Biochemist: The target is a thioredoxin-like fold domain-containing protein from Planctomycetota.

Target sequence: MIIEIFGKQDCKLCESAKKKITHFLQKWDVKGNVQVVFRDMETEEGAAEGDFFDVFEIPSVLLKEDRDSVVARWDGQAPPSDELQRRLCA

Starting antibody Fv, numbered sequentially along each chain: VH: DVQLQESGPGLVKPSQSLSLTCTVTGYSLTRNAYANWIRQFPGNKLEWMGYITSKGTTEYNPSLKSRISITRDTSKNQFFLQLNSVTTEDTATYYCAIMSVLGNYWGQGTLVTVSA VL: DIVLTQSPTIMSVSPGEKVTLTCSASSSVLPARMYWYQQKPGSSPKVWIYSASNLASGVPARFSGSGSGTSYSLTISSMEAEDAASYFCLQSREVPWTFGGGTKLELK

Predicted starting complex, target first:
């Protein structure tokens, strides 16, 4: 499982989303089973990834089975903890 | 270094169509963004008119219903407003604006007066 | 339609005073979809705060933004003469996107 977080460096909501996700992965003891990737939209690589996955606002969070398989997404917000827990801790 | 420039006629007669062009430099219209038309009436009230996206998807203010059309030409990096059947109530300063995750950029605005 | 209410319409403030401008929404808006614009006479609106709390490039550190749900604010910690302008909020949570009616901030 991969969690992709789209954002940029001076984004308070993006930093809050990263902190919440990291906190819950650690609290649920699933950190070793989930790769967390931050995509900086101010970089060429991050912007290209965001364009491919139709990211129009930040933060946007994609839960992926692999590089191309999106199983859930939350645009303009962090995932609600109960939704994320249900998908990662089932 | 992202710049937007509105262009078009400043005077339009009632019942005719208003046509404006937004020319964009420093930001490709093929990138994910909302390319908007916004107008400001005498008295400073702002009204969002609609947008077109990098995928050609449009959304319009219901108050403008079927008399508005927003289009683009990505090879020229331009997007366009057409407002049909104008009245004196359409007299306003018209702005183009790009709203993206990278930034929020506005043109200088162009005054359009609808008068006989 | 989400209605954004900014009150008062005009606010007069002395140099150095703390200023708080408010934007109330008729229904919930995500902070990521809330913007503030500054506009001076003869100029286009300029984005001042995006995503409710992020300062746009070049905006002085005395400005801040906050809020969630239906209540949002822009704060100036110490009023400067150059801060006199009209301020508008915008929501992009749903179509039609809507602006507040604006607050004209004047230097006393």
């Amino acid at each position: 499982m991969i969690i992709e977080i789209f954002g940029k460096q001076d984004c308070k909501l993006c930093e809050s989303a990263k902190k919440k996700i990291t906190h819950f992965l650690q609290k649920w003891d699933v950190k070793g089973n989930v790769q967390v990737v931050f995509r900086d939209m101010e970089t060429e690589e991050g912007a290209a990834e965001g364009d491919f996955f139709d990211v129009f606002e930040i933060p946007s969070v994609l839960l992926k089975e692999d590089r191309d398989s999106v199983v859930a997404r939350w645009d303009g917000q962090a995932p609600p903890s109960d939704e994320l827990q249900r998908r990662l801790c089932a | 270094d992202v710049q937007l420039q509105e262009s078009g006629p400043g005077l339009v007669k009632p019942s005719q169509s208003l046509s404006l062009t937004c020319t964009v430099t420093g930001y490709s219209l093929t990138r994910n963004a909302y390319a908007n038309w916004i107008r400001q009436f005498p008295g400073n009230k702002l009204e969002w008119m609609g947008y077109i996206t990098s995928k050609g998807t449009t959304e319009y203010n219901p108050s403008l219903k079927s008399r508005i059309s927003i289009t683009r030409d990505t090879s020229k990096n331009q997007f366009f407003l057409q407002l049909n059947s104008v009245t004196t109530e359409d007299t306003a300063t018209y702005y183009c604006a790009i709203m993206s995750v990278l930034g929020n950029y506005w043109g200088q605005g162009t005054l359009v007066t609808v008068s006989a | 339609d989400i209605v954004l209410t900014q009150s008062p319409t005009i606010m007069s403030v002395s140099p150095g005073e703390k200023v708080t401008l408010t934007c109330s929404a008729s229904s919930s808006v995500l902070p990521a979809r809330m913007y503030w614009y500054q506009q001076k006479p003869g100029s286009s609106p300029k984005v001042w705060i995006y995503s409710a709390s992020n300062l746009a490039s070049g905006v002085p550190a005395r400005f801040s933004g906050s809020g969630s749900g239906t209540s949002y604010s822009l704060t100036i910690s110490s009023m400067e003469a150059e801060d006199a302008a009209s301020y508008f909020c915008l929501q992009s949570r749903e179509v039609p996107w809507t602006f507040g009616g604006g607050t004209k901030l004047e230097l006393k």

Structural biologist: Every structure and binding effect here is a computed estimate, not a measurement.

Biochemist: Is the variant with heavy-chain Y34R and S54K plus light-chain P31G predicted to be the better binder?

Structural biologist: No, predicted worse. In the starting design, heavy-chain Y34 in CDR-H1 packs against target F56, heavy-chain S54 in CDR-H2 grazes it, and light-chain P31 in CDR-L1 rests on target L13. The variant has no reliable placement, so its contacts cannot single out a cause.

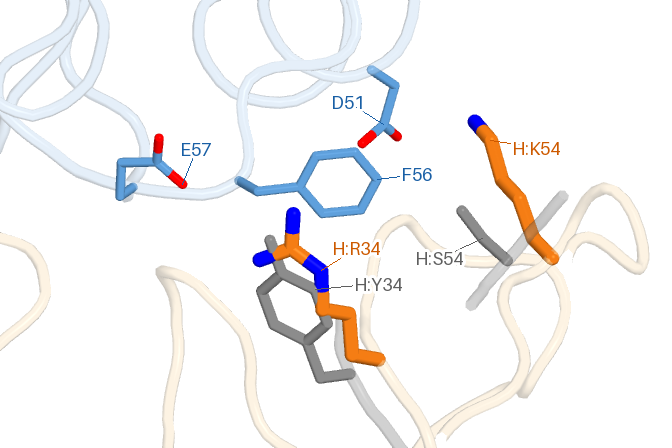
Heavy-chain Y34R and S54K near target D51, F56 and E57, with old side chains gray, new ones orange and target residues blue. These views use one predicted model apiece and draw its polar contacts as dashes; only those that persist from model to model count as bonds in the text.

Biochemist: What's the binding outcome of heavy-chain L102A with light-chain L30V?

Structural biologist: A large predicted reduction, with no convincing pose. Heavy-chain L102 in CDR-H3 lies against target M41 and E42, while light-chain L30 only brushes target D75, G76 and Q77. Alanine may be too short to cover the methionine, though both edits could contribute.

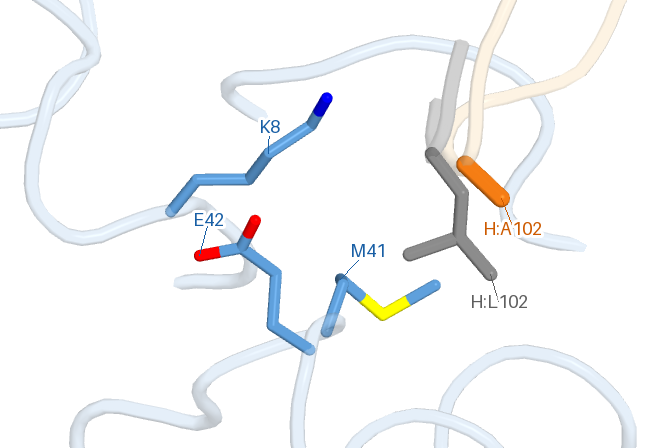
Heavy-chain L102A with target K8, M41 and E42.

Biochemist: Explain what heavy-chain V101I with light-chain N54Y does to binding.

Structural biologist: The pair is predicted to impair it severely, leaving the docking uncertain. Heavy-chain V101 nestles among target M41, F56, E57 and I58, and its backbone hydrogen-bonds to target K8. Light-chain N54 in CDR-L2 touches target C11 and bonds to the target's K12 backbone. Either larger replacement might crowd its site.

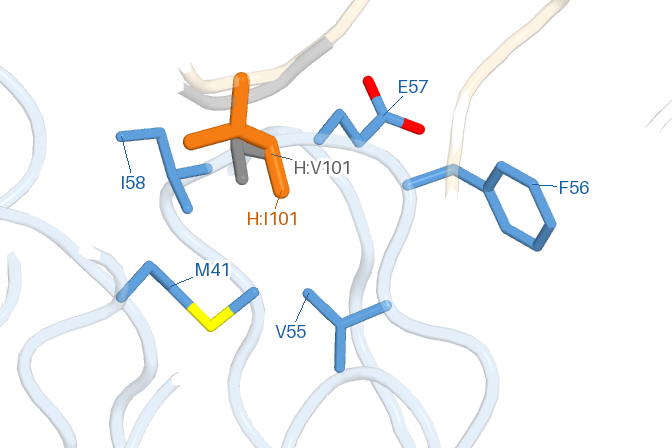
Heavy-chain V101I with target M41, F56, E57 and I58.

Biochemist: Should heavy-chain K55Y with light-chain S53Q be considered a downgrade from the current lead?

Structural biologist: Yes, a predicted downgrade. Heavy-chain position 55 trades its salt bridge to target D54 for a hydrogen bond and packing on target D54 and F56. Light-chain Q53 leans on target K12, which serine scarcely reached, and heavy-chain R31 and N32 adjust around target D51. The added packing may not repay the lost charge pairing.

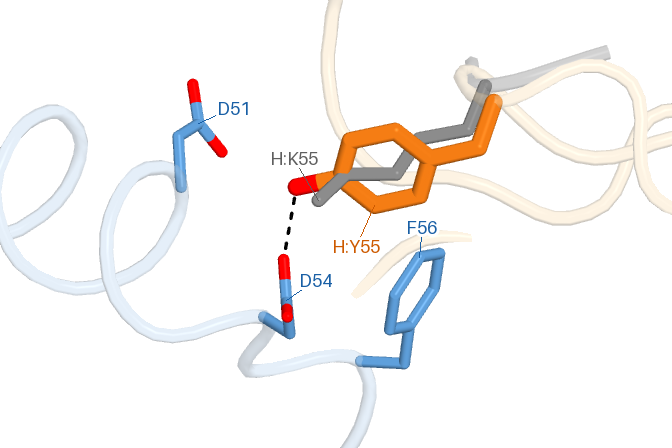
Heavy-chain K55Y with target D51, D54 and F56.

Biochemist: Are heavy-chain Y34W, V101M and L102F together likely to strengthen binding?

Structural biologist: No, they are predicted to weaken it greatly. The original residues cover the target's hydrophobic M41, F56 and I58. The replacements are hydrophobic too, but larger, and no dependable pose emerges, suggesting that shape matters here as well as greasiness.

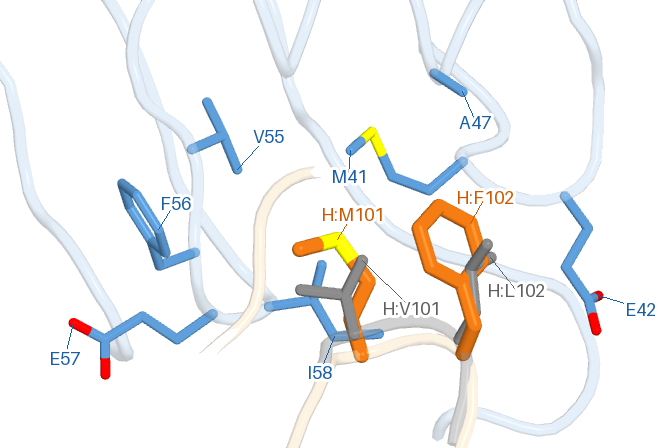
Heavy-chain V101M and L102F with target M41, E42, F56 and I58.

Biochemist: Evaluate heavy-chain S54Y with light-chain R33Y against the current lead.

Structural biologist: It probably matches the lead in predicted binding. Where serine hardly touched, heavy-chain Y54 packs on target F56 and hydrogen-bonds to target D54 and the D51 backbone. Light-chain Y33 packs on target E57 and G76 but gives up arginine's salt bridge to E57. Gain and loss may cancel.

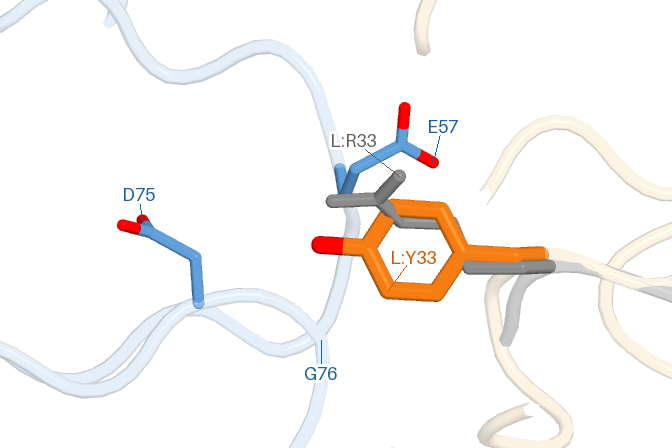
Light-chain R33Y with target E57, D75 and G76.

Biochemist: Is heavy-chain Y34S with light-chain S53D predicted to bind better?

Structural biologist: No, predicted far worse, and it cannot be placed with confidence. Serine removes the heavy-chain ring that lay against target F56, a plausible cost. The light-chain edit puts an acid where serine only skimmed target K12.

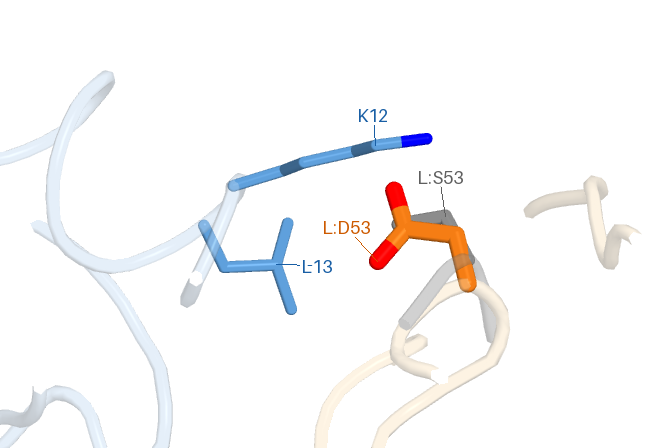
Light-chain S53D with target K12 and L13.

Biochemist: What's the outcome of light-chain P31T, R33K and N54K?

Structural biologist: A large predicted reduction, without a trustworthy pose. The original residues meet target L13, E57 and C11 respectively. Lysine keeps the charge at light-chain 33 but has less reach than arginine, and at light-chain 54 it could repel target K12. Neither explanation is isolated.

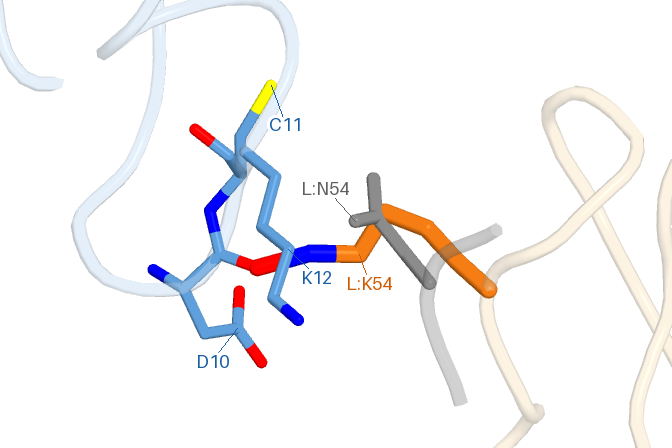
Light-chain N54K with target D10, C11 and K12.

Biochemist: Explain what heavy-chain Y34R with light-chain S51N and N54Q does.

Structural biologist: It leaves predicted binding about unchanged. Heavy-chain R34 still packs on target F56 and adds a salt bridge to target E57. Light-chain N51 presses on target L13, which serine merely grazed. Light-chain Q54 loses the packing on target C11 but bonds to the target backbone at D10 as well as K12. So arginine can stand in for that tyrosine, at least in this combination.

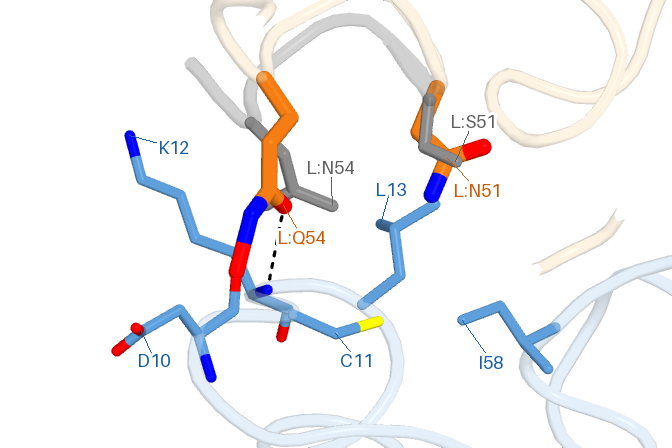
Light-chain N54Q and S51N with target D10, C11, K12 and L13.

Biochemist: Is light-chain S51V with S53D a downgrade?

Structural biologist: No, essentially a lateral move in the predictions. Both serines made only glancing contact; now valine packs on target L13 and aspartate on target K12, without a salt bridge. Since S53D is tolerated here, heavy-chain Y34S becomes the likelier source of the earlier loss.

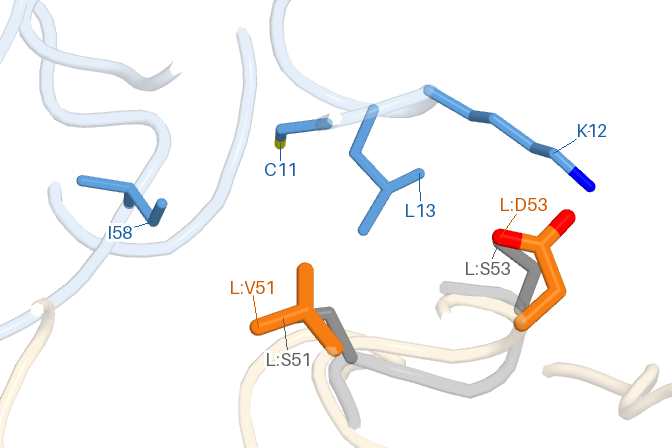
Light-chain S51V and S53D with target K12, L13 and I58.

Biochemist: Is heavy-chain R31Y with light-chain Y50R and S53T likely to strengthen binding?

Structural biologist: No, it is predicted to be much weaker, with the pose unresolved. Tyrosine cannot reproduce heavy-chain R31's salt bridge to target D51. Light-chain Y50, a framework residue, packs against and hydrogen-bonds to target K8, so arginine there could bring like charges together. Light-chain S53 had little contact to lose.

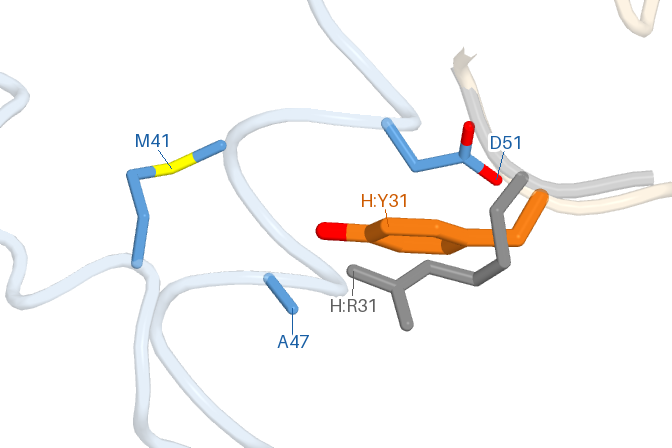
Heavy-chain R31Y with target M41, A47 and D51.

Biochemist: Evaluate heavy-chain N32G with Y34R.

Structural biologist: The pair is predicted to underperform the current lead, and its placement is unclear. Heavy-chain N32 packs on target D51 and F56 and hydrogen-bonds to target D51 and the V55 backbone. Glycine removes that side chain and may loosen the loop, although Y34R, whose effect seems to depend on context, could share responsibility.

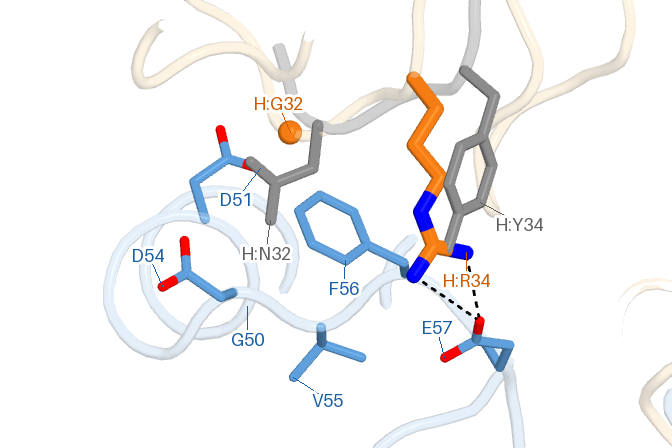
Heavy-chain N32G and Y34R with target D51, V55, F56 and E57.

Biochemist: Is the variant with heavy-chain S54K, M99I and S100A predicted to be the better binder?

Structural biologist: Yes, predicted better, and all three edits carry forward into the current lead. Unlike the barely engaged serine, heavy-chain K54 forms a salt bridge with target D54 and bonds to the target's D51 backbone. Light-chain Y50 and N54 lose their hydrogen bonds to target K8 and K12. Lysine suits this acidic patch, but it also appeared in the first, weaker variant. The CDR-H3 edits have no steady target contact before or after, yet may help by shaping the loop.

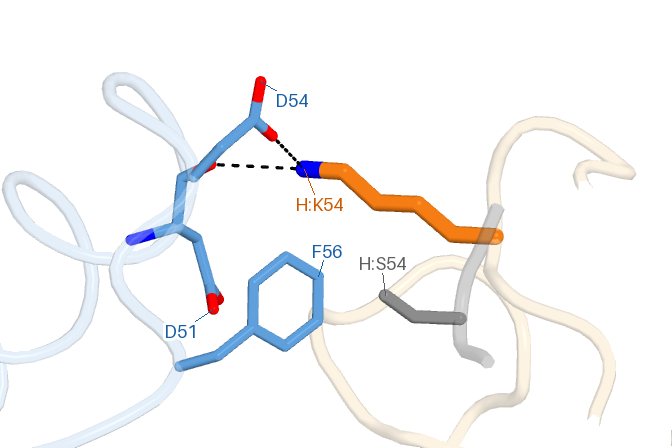
Heavy-chain S54K with target D51, D54 and F56.

Biochemist: What's the outcome of heavy-chain A33Y with light-chain P31V?

Structural biologist: A large predicted reduction, with no settled binding mode. Heavy-chain A33 only just reaches target F56, and a tyrosine may not fit between the contacting heavy-chain N32 and Y34. Valine also replaces the light-chain proline resting on target L13, so the cause stays open.

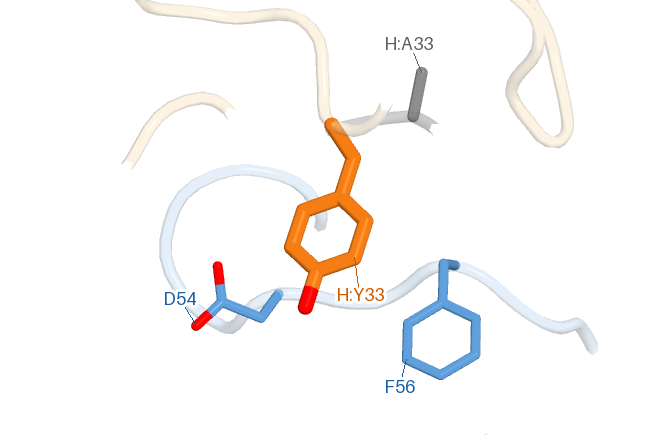
Heavy-chain A33Y with target D54 and F56.

Biochemist: Explain what light-chain P31G with R93Q does.

Structural biologist: It greatly enhances predicted binding, and both edits join the current lead. Glycine retains only a trace of proline's contact with target L13, while light-chain R33 gains a hydrogen bond to the target's D75 backbone. Light-chain position 93 in CDR-L3 has no steady contact either way. A more flexible CDR-L1 may settle better, but P31G was also in the first variant, and these contacts hardly explain so large a gain.

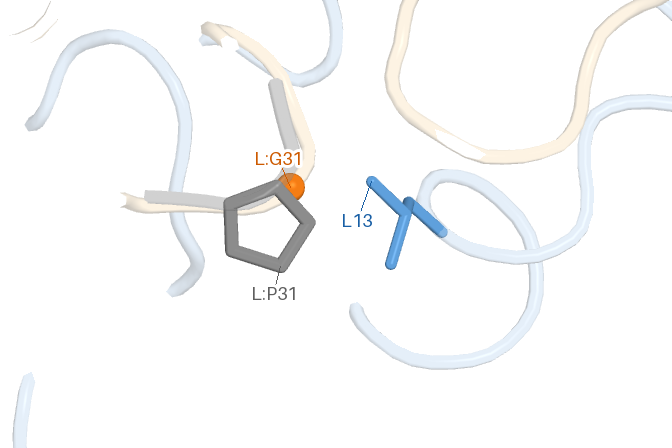
Light-chain P31G with target L13.

Biochemist: Is heavy-chain Y34A with light-chain S51R a downgrade?

Structural biologist: Yes, a steep predicted downgrade, lacking a credible pose. Alanine strips away the ring that meets target F56. In the current lead, light-chain S51 hydrogen-bonds to the target's I58 backbone, and arginine may be too bulky there.

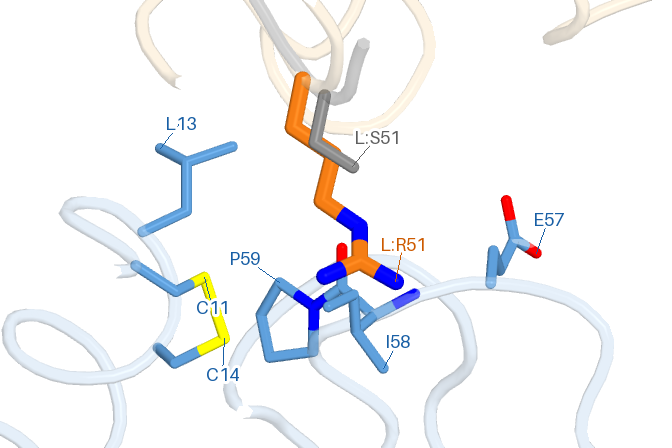
Light-chain S51R, laid onto the earlier design's pose, with target L13, E57 and I58.

Biochemist: Is heavy-chain N32R with light-chain A32G and S53M likely to strengthen binding?

Structural biologist: No, it is expected to weaken it sharply, and the docking is unreliable. Heavy-chain N32 now bonds to the target backbone at G50 and V55 and packs on target D54 and F56, a close fit that arginine may spoil despite its suitable charge. Light-chain A32 loses the methyl group facing target G76, while light-chain S53 barely met target K12.

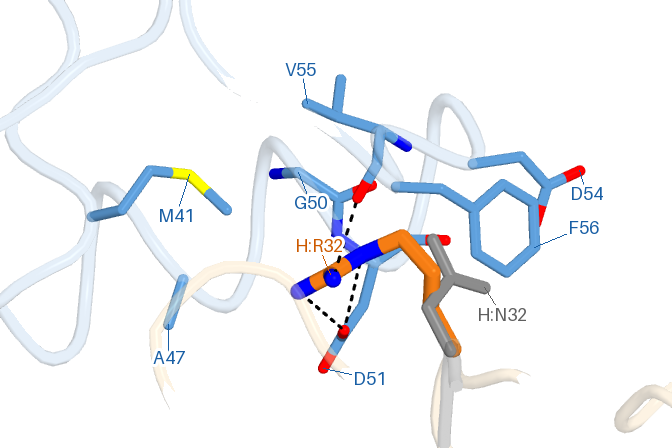
Heavy-chain N32R with target G50, D54, V55 and F56.

Biochemist: Evaluate heavy-chain A33L with light-chain R33H.

Structural biologist: It is predicted to fall far short of the current lead. Heavy-chain L33 touches target F56 as faintly as alanine did. Light-chain H33 still packs on target E57 but loses both that salt bridge and the bond to the target's D75 backbone. The shorter, mostly neutral histidine is a plausible cause, though leucine could also strain its loop.

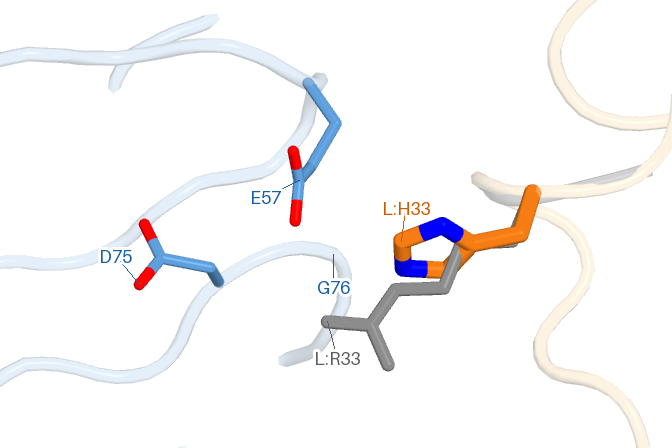
Light-chain R33H with target E57, D75 and G76.

Biochemist: Which design is best overall?

Structural biologist: The one carrying heavy-chain S54K, M99I and S100A with light-chain P31G and R93Q. It has a confidently modelled interface and is predicted to bind far better than the start.

Final sequence: VH: DVQLQESGPGLVKPSQSLSLTCTVTGYSLTRNAYANWIRQFPGNKLEWMGYITKKGTTEYNPSLKSRISITRDTSKNQFFLQLNSVTTEDTATYYCAIIAVLGNYWGQGTLVTVSA VL: DIVLTQSPTIMSVSPGEKVTLTCSASSSVLGARMYWYQQKPGSSPKVWIYSASNLASGVPARFSGSGSGTSYSLTISSMEAEDAASYFCLQSQEVPWTFGGGTKLELK

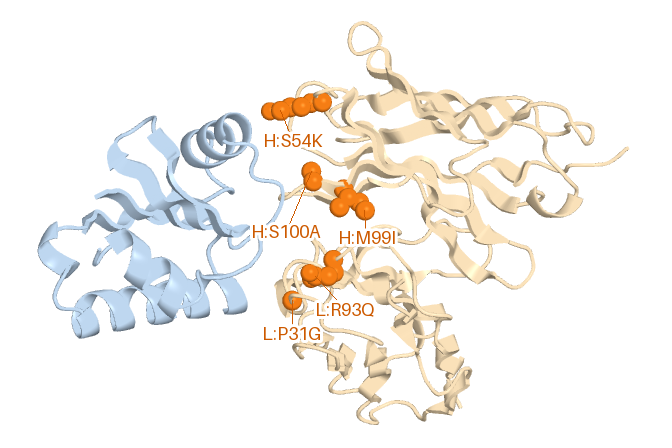
The whole final complex, with the target pale blue, the binder pale orange and side chains that differ from the start as orange spheres.

Biochemist: What does this target want from a binder?

Structural biologist: The predictions favor a snug hydrophobic center flanked by positive charges. Heavy-chain V101 and L102 cover the patch around target M41 and I58, with V101 and a large side chain at heavy-chain 34 against target F56. Compact, polar heavy-chain N32 bonds to the neighboring target backbone. Heavy-chain R31 pairs with target D51, heavy-chain K54 and K55 with target D54, and light-chain R33 with target E57. Small light-chain residues, A32 and S51, sit against target G76 and I58, and the best combination has glycine at light-chain 31.

The predictions argue against resizing heavy-chain 101 or 102, shrinking heavy-chain 34, replacing heavy-chain N32, enlarging heavy-chain A33 or giving up salt bridges without compensation. Extra packing near target K12 and L13 brings no evident gain. Because the edits always come in groups, each of these preferences remains an inference.